# Reading a nanobody interface on dihydroneopterin aldolase

The target is dihydroneopterin aldolase from Neomegalonema, possibly just one domain of it: MTEVQNEYTRILIRDLQISASIGVYHHEKLAFQPILVNIELTLGPDLQARPAVFVPAKMRKQDREYADVVCYASVCEQVERLARDRHTELVETLVEAIAELCLSDGRVEAVRVRVEKTAAVPRARAVGAEILRRRKRV

The starting binder is a nanobody of 116 residues: EVQLVESGGGQVETGGSLRLSCQASGSTDSILSMAWFRQRPGKEREFVATITILIGLTTYGSSVKGRFTISRDNAKSTVYLQMNSLKPEDTAVYYCYAILRDDDSWGQGTQVTVSS

This is the structural model for those sequences.
């Protein structure tokens, strides 16, 4: 390692509260429960050379190019759908799915994802998992 | 490792239509999204369209939105770009691009020429 530390842009989603279908127990398969999602997207350089997935639903013609804009509202919407539209047994599985969804946008160099169940263990404020996933670069 | 092969390029008149195909082979289950880029004469490569593999979410560059449609056939590991209402400024080499879990892959490109 002798590379100059690269400047980066990070997009943050803090404490996204979702009513999610998650858990291995029978009662968890019958009802939604609260989860808390935290996402940090690290954007790579040269955004215009990468496919863009999370873009604003509407952009005025004078606005910046889609390649220059990572829409956190779009990220939140897609994450909510992922957590609600199918049942996930393990929290680790949902964390991985969210990370892969984020990495499907070519502008995302790295993603940190944390998912916590906030009502699953009465004596704990929250229990969950977190991962950091990076694109492999030469 | 994923190889991408584009086809369907050619010459067409202004206002015409053309359909590009990109077939993926190799470790195709690692693909997260597929996209089309193009390089117009004298210009940098620019984003055209993307489709995510698992959920089918599509996104388009502003210059092609409403005229181009990206789609997929997962059984054939193939992604398509339907190009309608073509204009001379759409003349370019069109490249297929795939995002994998930890890498990416480019196709060789296919020439599209739109005559006046």
């Amino acid at each position: 390692m002798t590379e100059v530390q690269n400047e980066y842009t990070r997009i943050l989603i803090r404490d996204l509260q979702i009513s999610a279908s998650i858990g291995v127990y029978h009662h968890e398969k019958l009802a939604f429960q609260p989860i808390l999602v935290n996402i940090e997207l690290t954007l790579g350089p040269d955004l215009q050379a990468r496919p863009a997935v999370f873009v604003p639903a509407k952009m005025r013609k004078q606005d910046r190019e889609y390649a220059d804009v990572v829409c956190y509202a779009s990220v939140c919407e897609q994450v909510e759908r992922l957590a609600r539209d199918r049942h996930t047994e393990l929290v680790e599985t949902l964390v991985e799915a969210i990370a892969e969804l984020c990495l499907s946008d070519g502008r995302v160099e790295a993603v940190r994802v944390r998912v916590e169940k906030t009502a699953a263990v009465p004596r704990a404020r929250a229990v969950g998992a977190e991962i950091l996933r990076r694109r492999k670069r030469v | 490792e994923v190889q991408l092969v584009e086809s369907g390029g050619g010459q067409v008149e202004t206002g015409g239509s053309l359909r590009l195909s990109c077939q993926a082979s190799g470790s195709t289950d690692s693909i997260l999204s597929m996209a089309w880029f193009r390089q117009r004469p004298g210009k940098e490569r620019e984003f055209v369209a993307t489709i995510t593999i698992l959920i089918g979410l599509t996104t388009y560059g502003s210059s092609v939105k409403g005229r181009f449609t990206i789609s997929r056939d997962n059984a054939k590991s193939t992604v398509y770009l339907q190009m309608n209402s073509l204009k001379p400024e759409d003349t370019a080499v069109y490249y297929c691009y795939a995002i994998l879990r930890d890498d990416d892959s480019w196709g060789q490109g296919t020439q599209v020429t739109v005559s006046s």

All structures and binding effects described here are computed predictions, not measurements. Numbering is sequential along each chain and follows no antibody scheme.

## The site

The nanobody covers a target loop containing R50, P51, A52 and V53, along with helical residues including Q78, E100, L101 and S104. Binder residues A35, F37, F47, T50, Y97 and I99 gather around the target's P51. CDR1 rests against the target's E100, L103 and S104, while CDR2 reaches its V53, Q78 and L101. In CDR3, binder R101 forms a salt bridge with target E100, and binder D104 forms one with target R50.

This design is the first lead, and each variant is made from, and compared with, the current lead.

## L32A + R101K

This variant ranks far worse and has no reliable pose. In the lead, CDR1's L32 lies against target E100, L103 and S104, and binder R101 pairs with that same glutamate. Alanine removes most of a hydrophobic side chain, while lysine keeps the charge but changes its geometry. Either could be responsible.

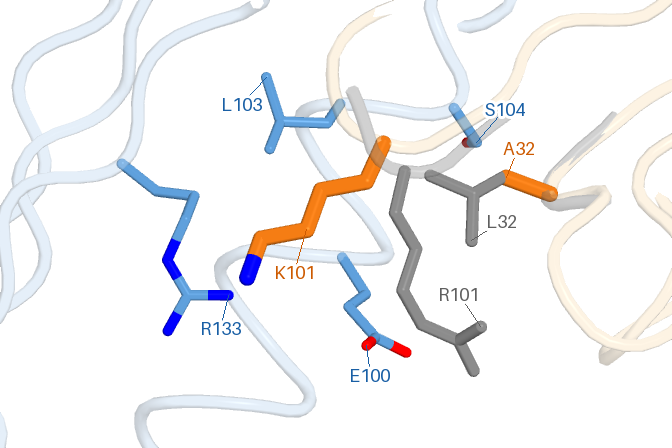
L32A + R101K laid onto the earlier pose near target E100, L103, S104 and R133, with old side chains gray, new ones orange and target residues blue. Dashes in these pictures mark polar contacts in a single prediction; some don't hold up in repeat predictions, and the text doesn't count them.

## L100R + D104Q

The predicted effect is strongly negative, and the model cannot place the binder with confidence. Binder L100 only grazed target R135, whereas D104 paired with target R50. Together the mutations make CDR3 more positive beside an arginine-rich surface, a plausible source of repulsion.

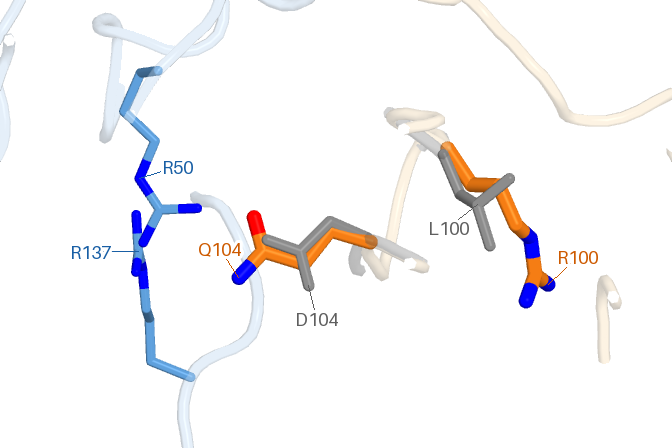
L100R + D104Q laid onto the earlier pose, with target R50 and R137.

## R101Y + D102E

These CDR3 mutations are expected to hurt. Tyrosine cannot reproduce R101's salt bridge to target E100, and D102 had only brushed target K136. With the new pose uncertain, the contacts cannot tell us which change matters.

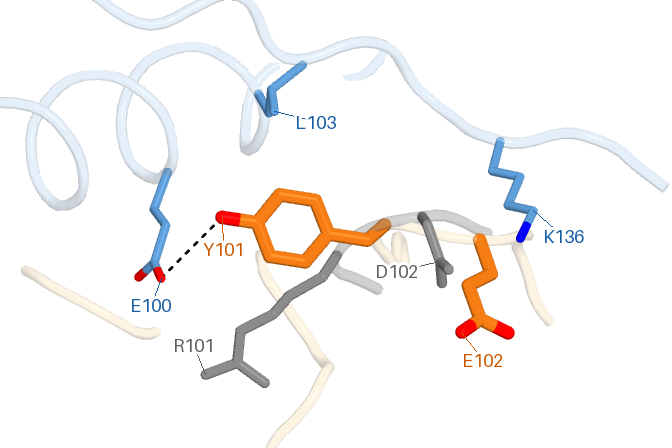
R101Y + D102E, with target E100, L103 and K136.

## G56D

G56D ranks better and becomes the current lead. Neither glycine nor aspartate at this CDR2 position makes a lasting target contact, although nearby binder T52 now packs against target S104. An effect on loop shape is possible, but the contacts do not establish the cause.

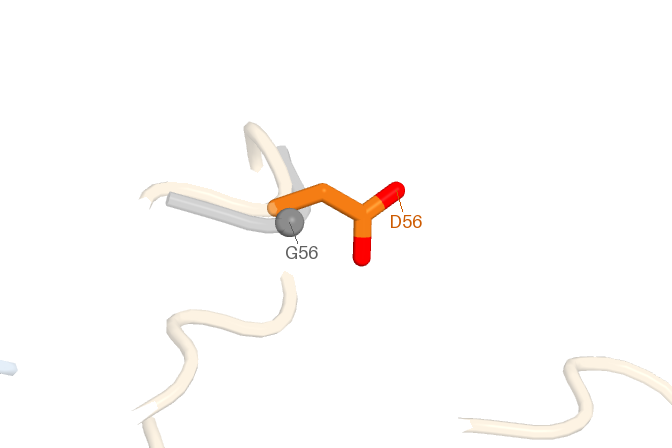
G56D, with no target residue close enough to draw.

## Y97F

The ranking is essentially unchanged, so the lead stays. Both aromatic rings at this CDR3 position sit against target P51. The ring appears to do the work, with little need for the tyrosine hydroxyl.

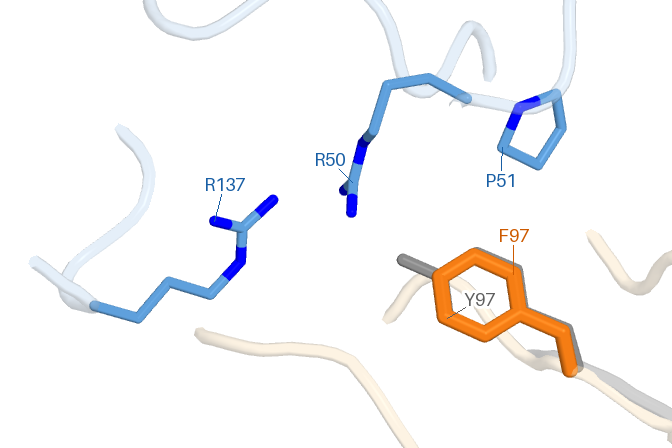
Y97F, with target R50, P51 and R137.

## L57T + R101H

This pair is predicted to bind much worse, with no dependable pose. CDR2's L57 had touched target V53 and Q78, while binder R101 lay between an attractive charge, target E100, and a repulsive one, target R133. Both replacements shorten the side chain, and histidine is mostly neutral, but their effects cannot be separated.

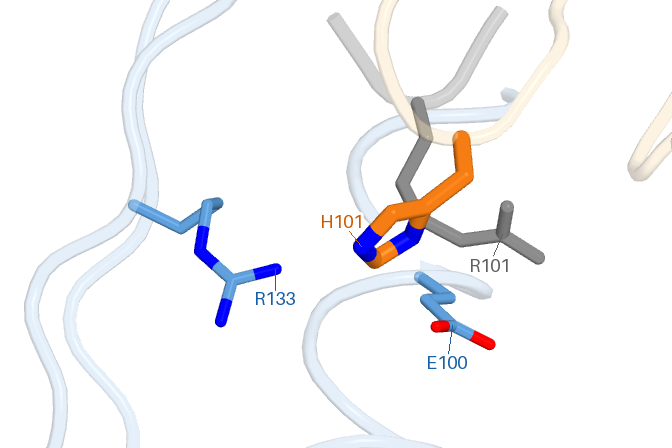
R101H, with target E100 and R133.

## T50H + D102P + D103N

The variant falls far below the lead, and its placement is uncertain. CDR2's T50 had packed against target P51, where histidine may be too bulky. The two CDR3 aspartates made only glancing contacts around target K136, but replacing them removes negative charge, and proline constrains the backbone.

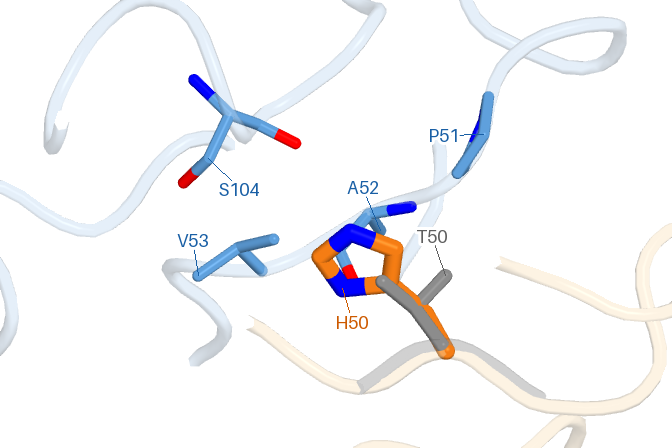
T50H laid onto the earlier pose, with target P51, A52, V53 and S104.

## I53R

The predicted effect is negative. CDR2's I53 had no persistent target contact, and arginine gains a salt bridge to target E100. Desolvating the charge or disturbing the loop may cost more than the pairing returns. A new contact alone does not make a better design.

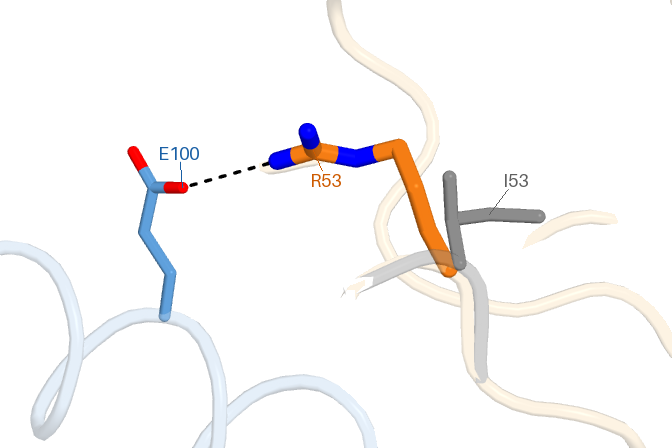
I53R, with target E100.

## L57F

L57F ranks worse. Leucine touched target V53 and Q78, whereas the larger ring leaves V53 and lies along E77, Q78 and R81. Elsewhere, binder A35 loses target P51, and binder F37 loses target A49 and R50. The extra bulk may shift the nanobody away from that loop.

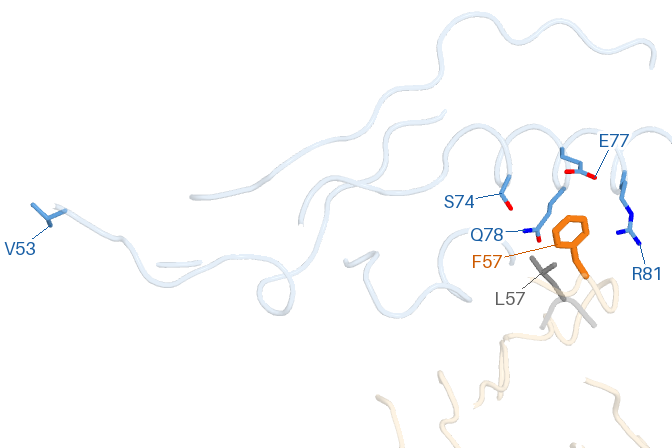
L57F, with target V53, S74, E77, Q78 and R81.

## L32Y + Y97F + I99V

This combination is predicted to bind better, and all three mutations are carried forward. Each position keeps its target partners: Y32 has E100, L103 and S104, F97 has P51, and V99 has P51 and G106. Y97F was neutral alone, which points tentatively to the other two or to their combination.

The gain comes even though binder I55 loses target Q78 and binder R101 loses its salt bridge to target E100, so that bridge seems dispensable here.

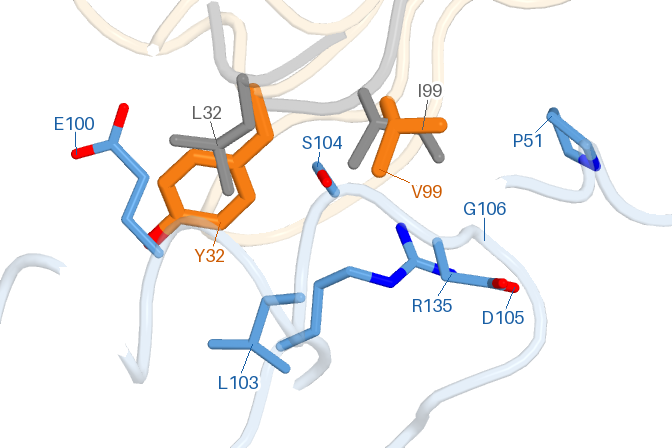
L32Y + I99V, with target P51, E100, L103, S104, D105, G106 and R135.

## T50P + L100F + D103Q

A large negative effect is predicted, and no convincing pose emerges. In the current lead, binder T50 hydrogen-bonds to the backbone of target A52. Proline has no hydroxyl to offer and may distort the strand. Binder L100 and D103 only skimmed the target near R135, though their replacements could also contribute.

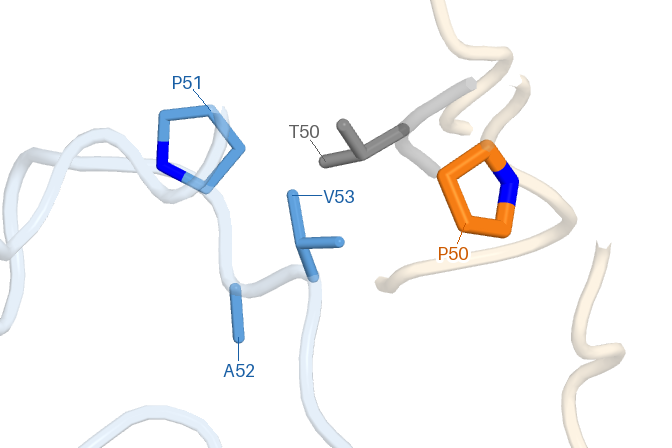
T50P, with target P51, A52 and V53.

## Y32V + T50Y + L100D

These mutations rank far worse and leave the pose unresolved. Valine offers less surface than Y32 did to target E100, L103 and S104. Tyrosine puts a large ring where T50 bonded to target A52. Aspartate might suit target R135, which binder L100 grazed, but any such benefit is hidden.

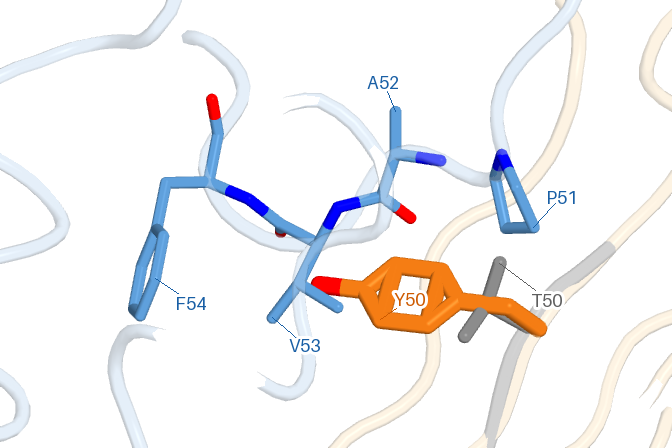
T50Y laid onto the earlier pose, with target P51, A52, V53 and F54.

## L57N

L57N is expected to hurt. Asparagine keeps contact with target Q78 and adds a hydrogen bond to it, but both it and binder T59 lose their packing on target V53.

Elsewhere, binder I55 regains target Q78, the backbone of binder L54 bonds to target R86, and binder K65 bonds to the backbone of target A57. These gains apparently fail to offset the looser fit around V53.

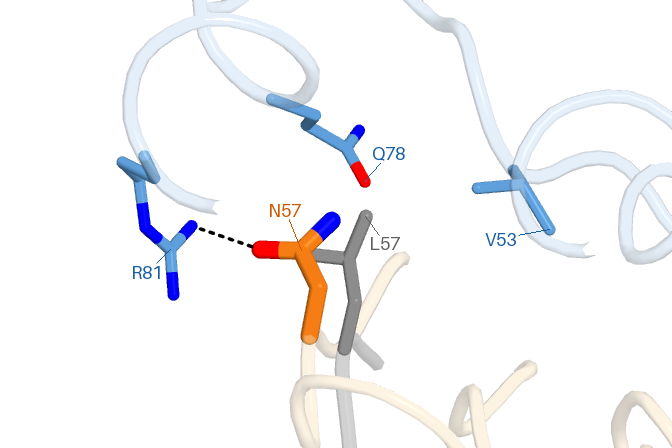
L57N, with target V53, Q78 and R81.

## L57S + D104E

The predicted effect is positive, making this the current lead. Serine also gives up target V53 and hydrogen-bonds to Q78, while binder I55 gains packing on target Q78 and L82. The longer E104 keeps the salt bridge to target R50 and trades target R135 for R137. Binder R101 sits near the like charge of target R133, a possible cost.

Since asparagine also bonded to Q78 and ranked worse, that bond alone is an unlikely explanation. Serine's smaller size, glutamate's reach, or both may matter.

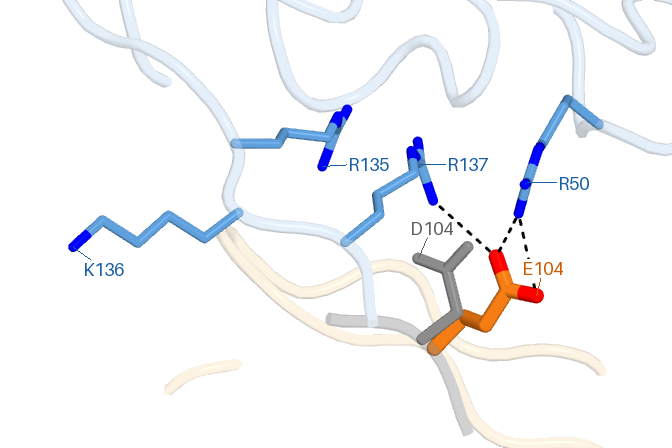
D104E, with target R50, R135, K136 and R137.

## T50G + R101Q

The pair is predicted to bind far worse, and its pose is unreliable. Glycine removes the threonine side chain beside target A52. Glutamine should relieve R101's repulsion from target R133 and could in principle keep its backbone hydrogen bond to target R135. That makes T50G a natural suspect, though it is not isolated.

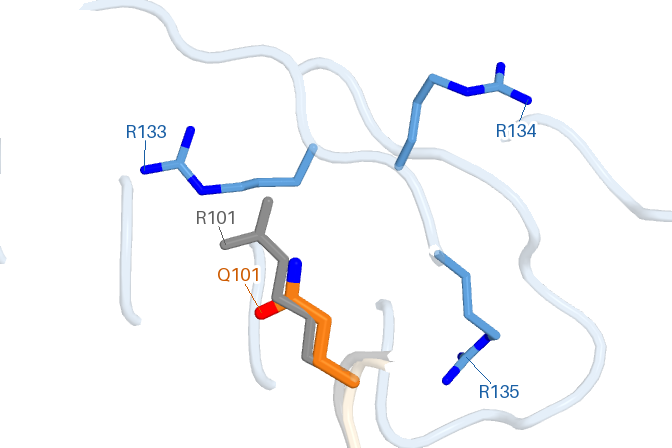
R101Q, with target R133, R134 and R135.

## Y32H + S33K

This CDR1 variant ranks much worse, without a trustworthy pose. In the lead, binder Y32 and S33 both pack against and hydrogen-bond to target S104. Histidine shrinks the ring, and lysine puts a long, charged chain where a small serine fitted closely.

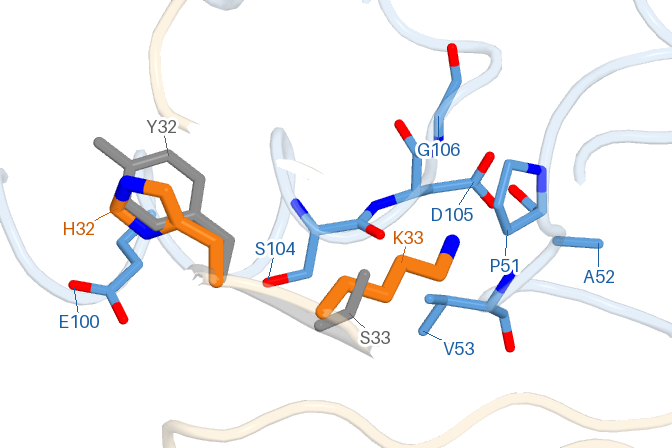
Y32H + S33K laid onto the earlier pose, with target P51, A52, V53, E100, S104, D105 and G106.

## T52I

This single CDR2 mutation is expected to hurt considerably. Threonine touched target V53 and S104, while isoleucine keeps V53 but swaps S104 for L101. Binder Y32 loses its backbone hydrogen bond to target S104, and framework F47 loses target P51 and A52. A slightly larger, nonpolar side chain seems enough to unsettle both patches.

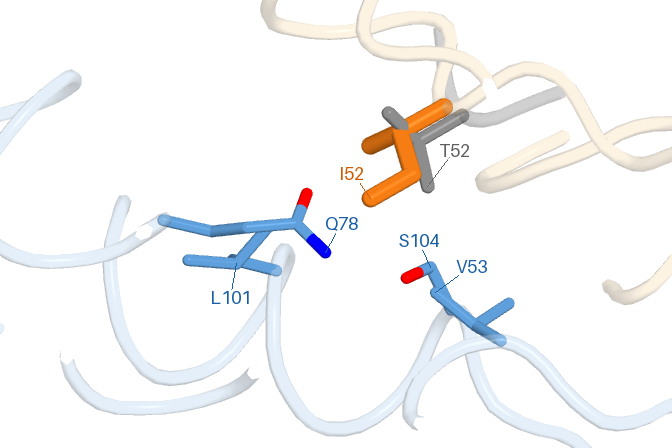
T52I, with target V53, Q78, L101 and S104.

## The final design

The best design carries L32Y + G56D + L57S + Y97F + I99V + D104E. It ranks far better than the start and has a confidently predicted interface.

Its sequence is: EVQLVESGGGQVETGGSLRLSCQASGSTDSIYSMAWFRQRPGKEREFVATITILIDSTTYGSSVKGRFTISRDNAKSTVYLQMNSLKPEDTAVYYCFAVLRDDESWGQGTQVTVSS

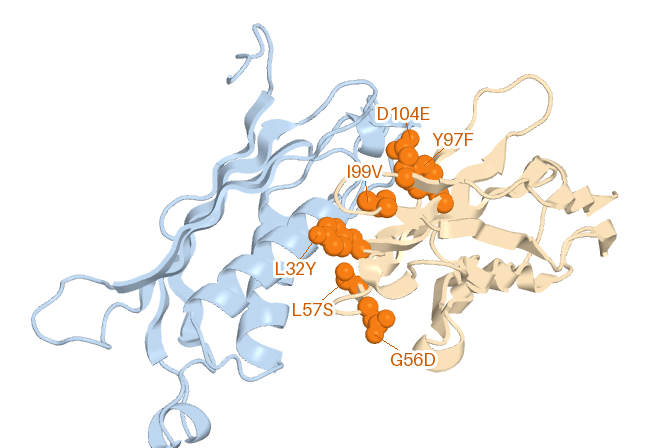
The final complex, with the target pale blue, the binder pale orange and side chains that differ from the start as orange spheres.

## What this target wants

The predictions favor a hydrophobic pocket around target P51, built from binder A35, F37, F47, V99 and an aromatic ring at 97. Beside it, they favor small hydroxyl-bearing side chains at binder 33, 50, 52 and 59, meeting target A52, V53 and S104. Only T52 was changed alone, and T59 was never varied.

Along the target's helices, the favored design places tyrosine at binder 32, hydrophobic L54 and I55 against target L82, and serine at 57 facing target Q78. An acidic residue at binder 104 complements target R50 and R137. Aspartate at binder 56 is favored without any steady contact.

The predictions argue against isoleucine at binder 52, arginine at 53, and phenylalanine or asparagine at 57. Replacing binder T50, L100 or R101, or removing CDR3's negative charges, also calls for caution, although that evidence comes entirely from combined mutations. Above all, they favor preserving the fit around target P51, V53 and S104 over adding an isolated polar contact.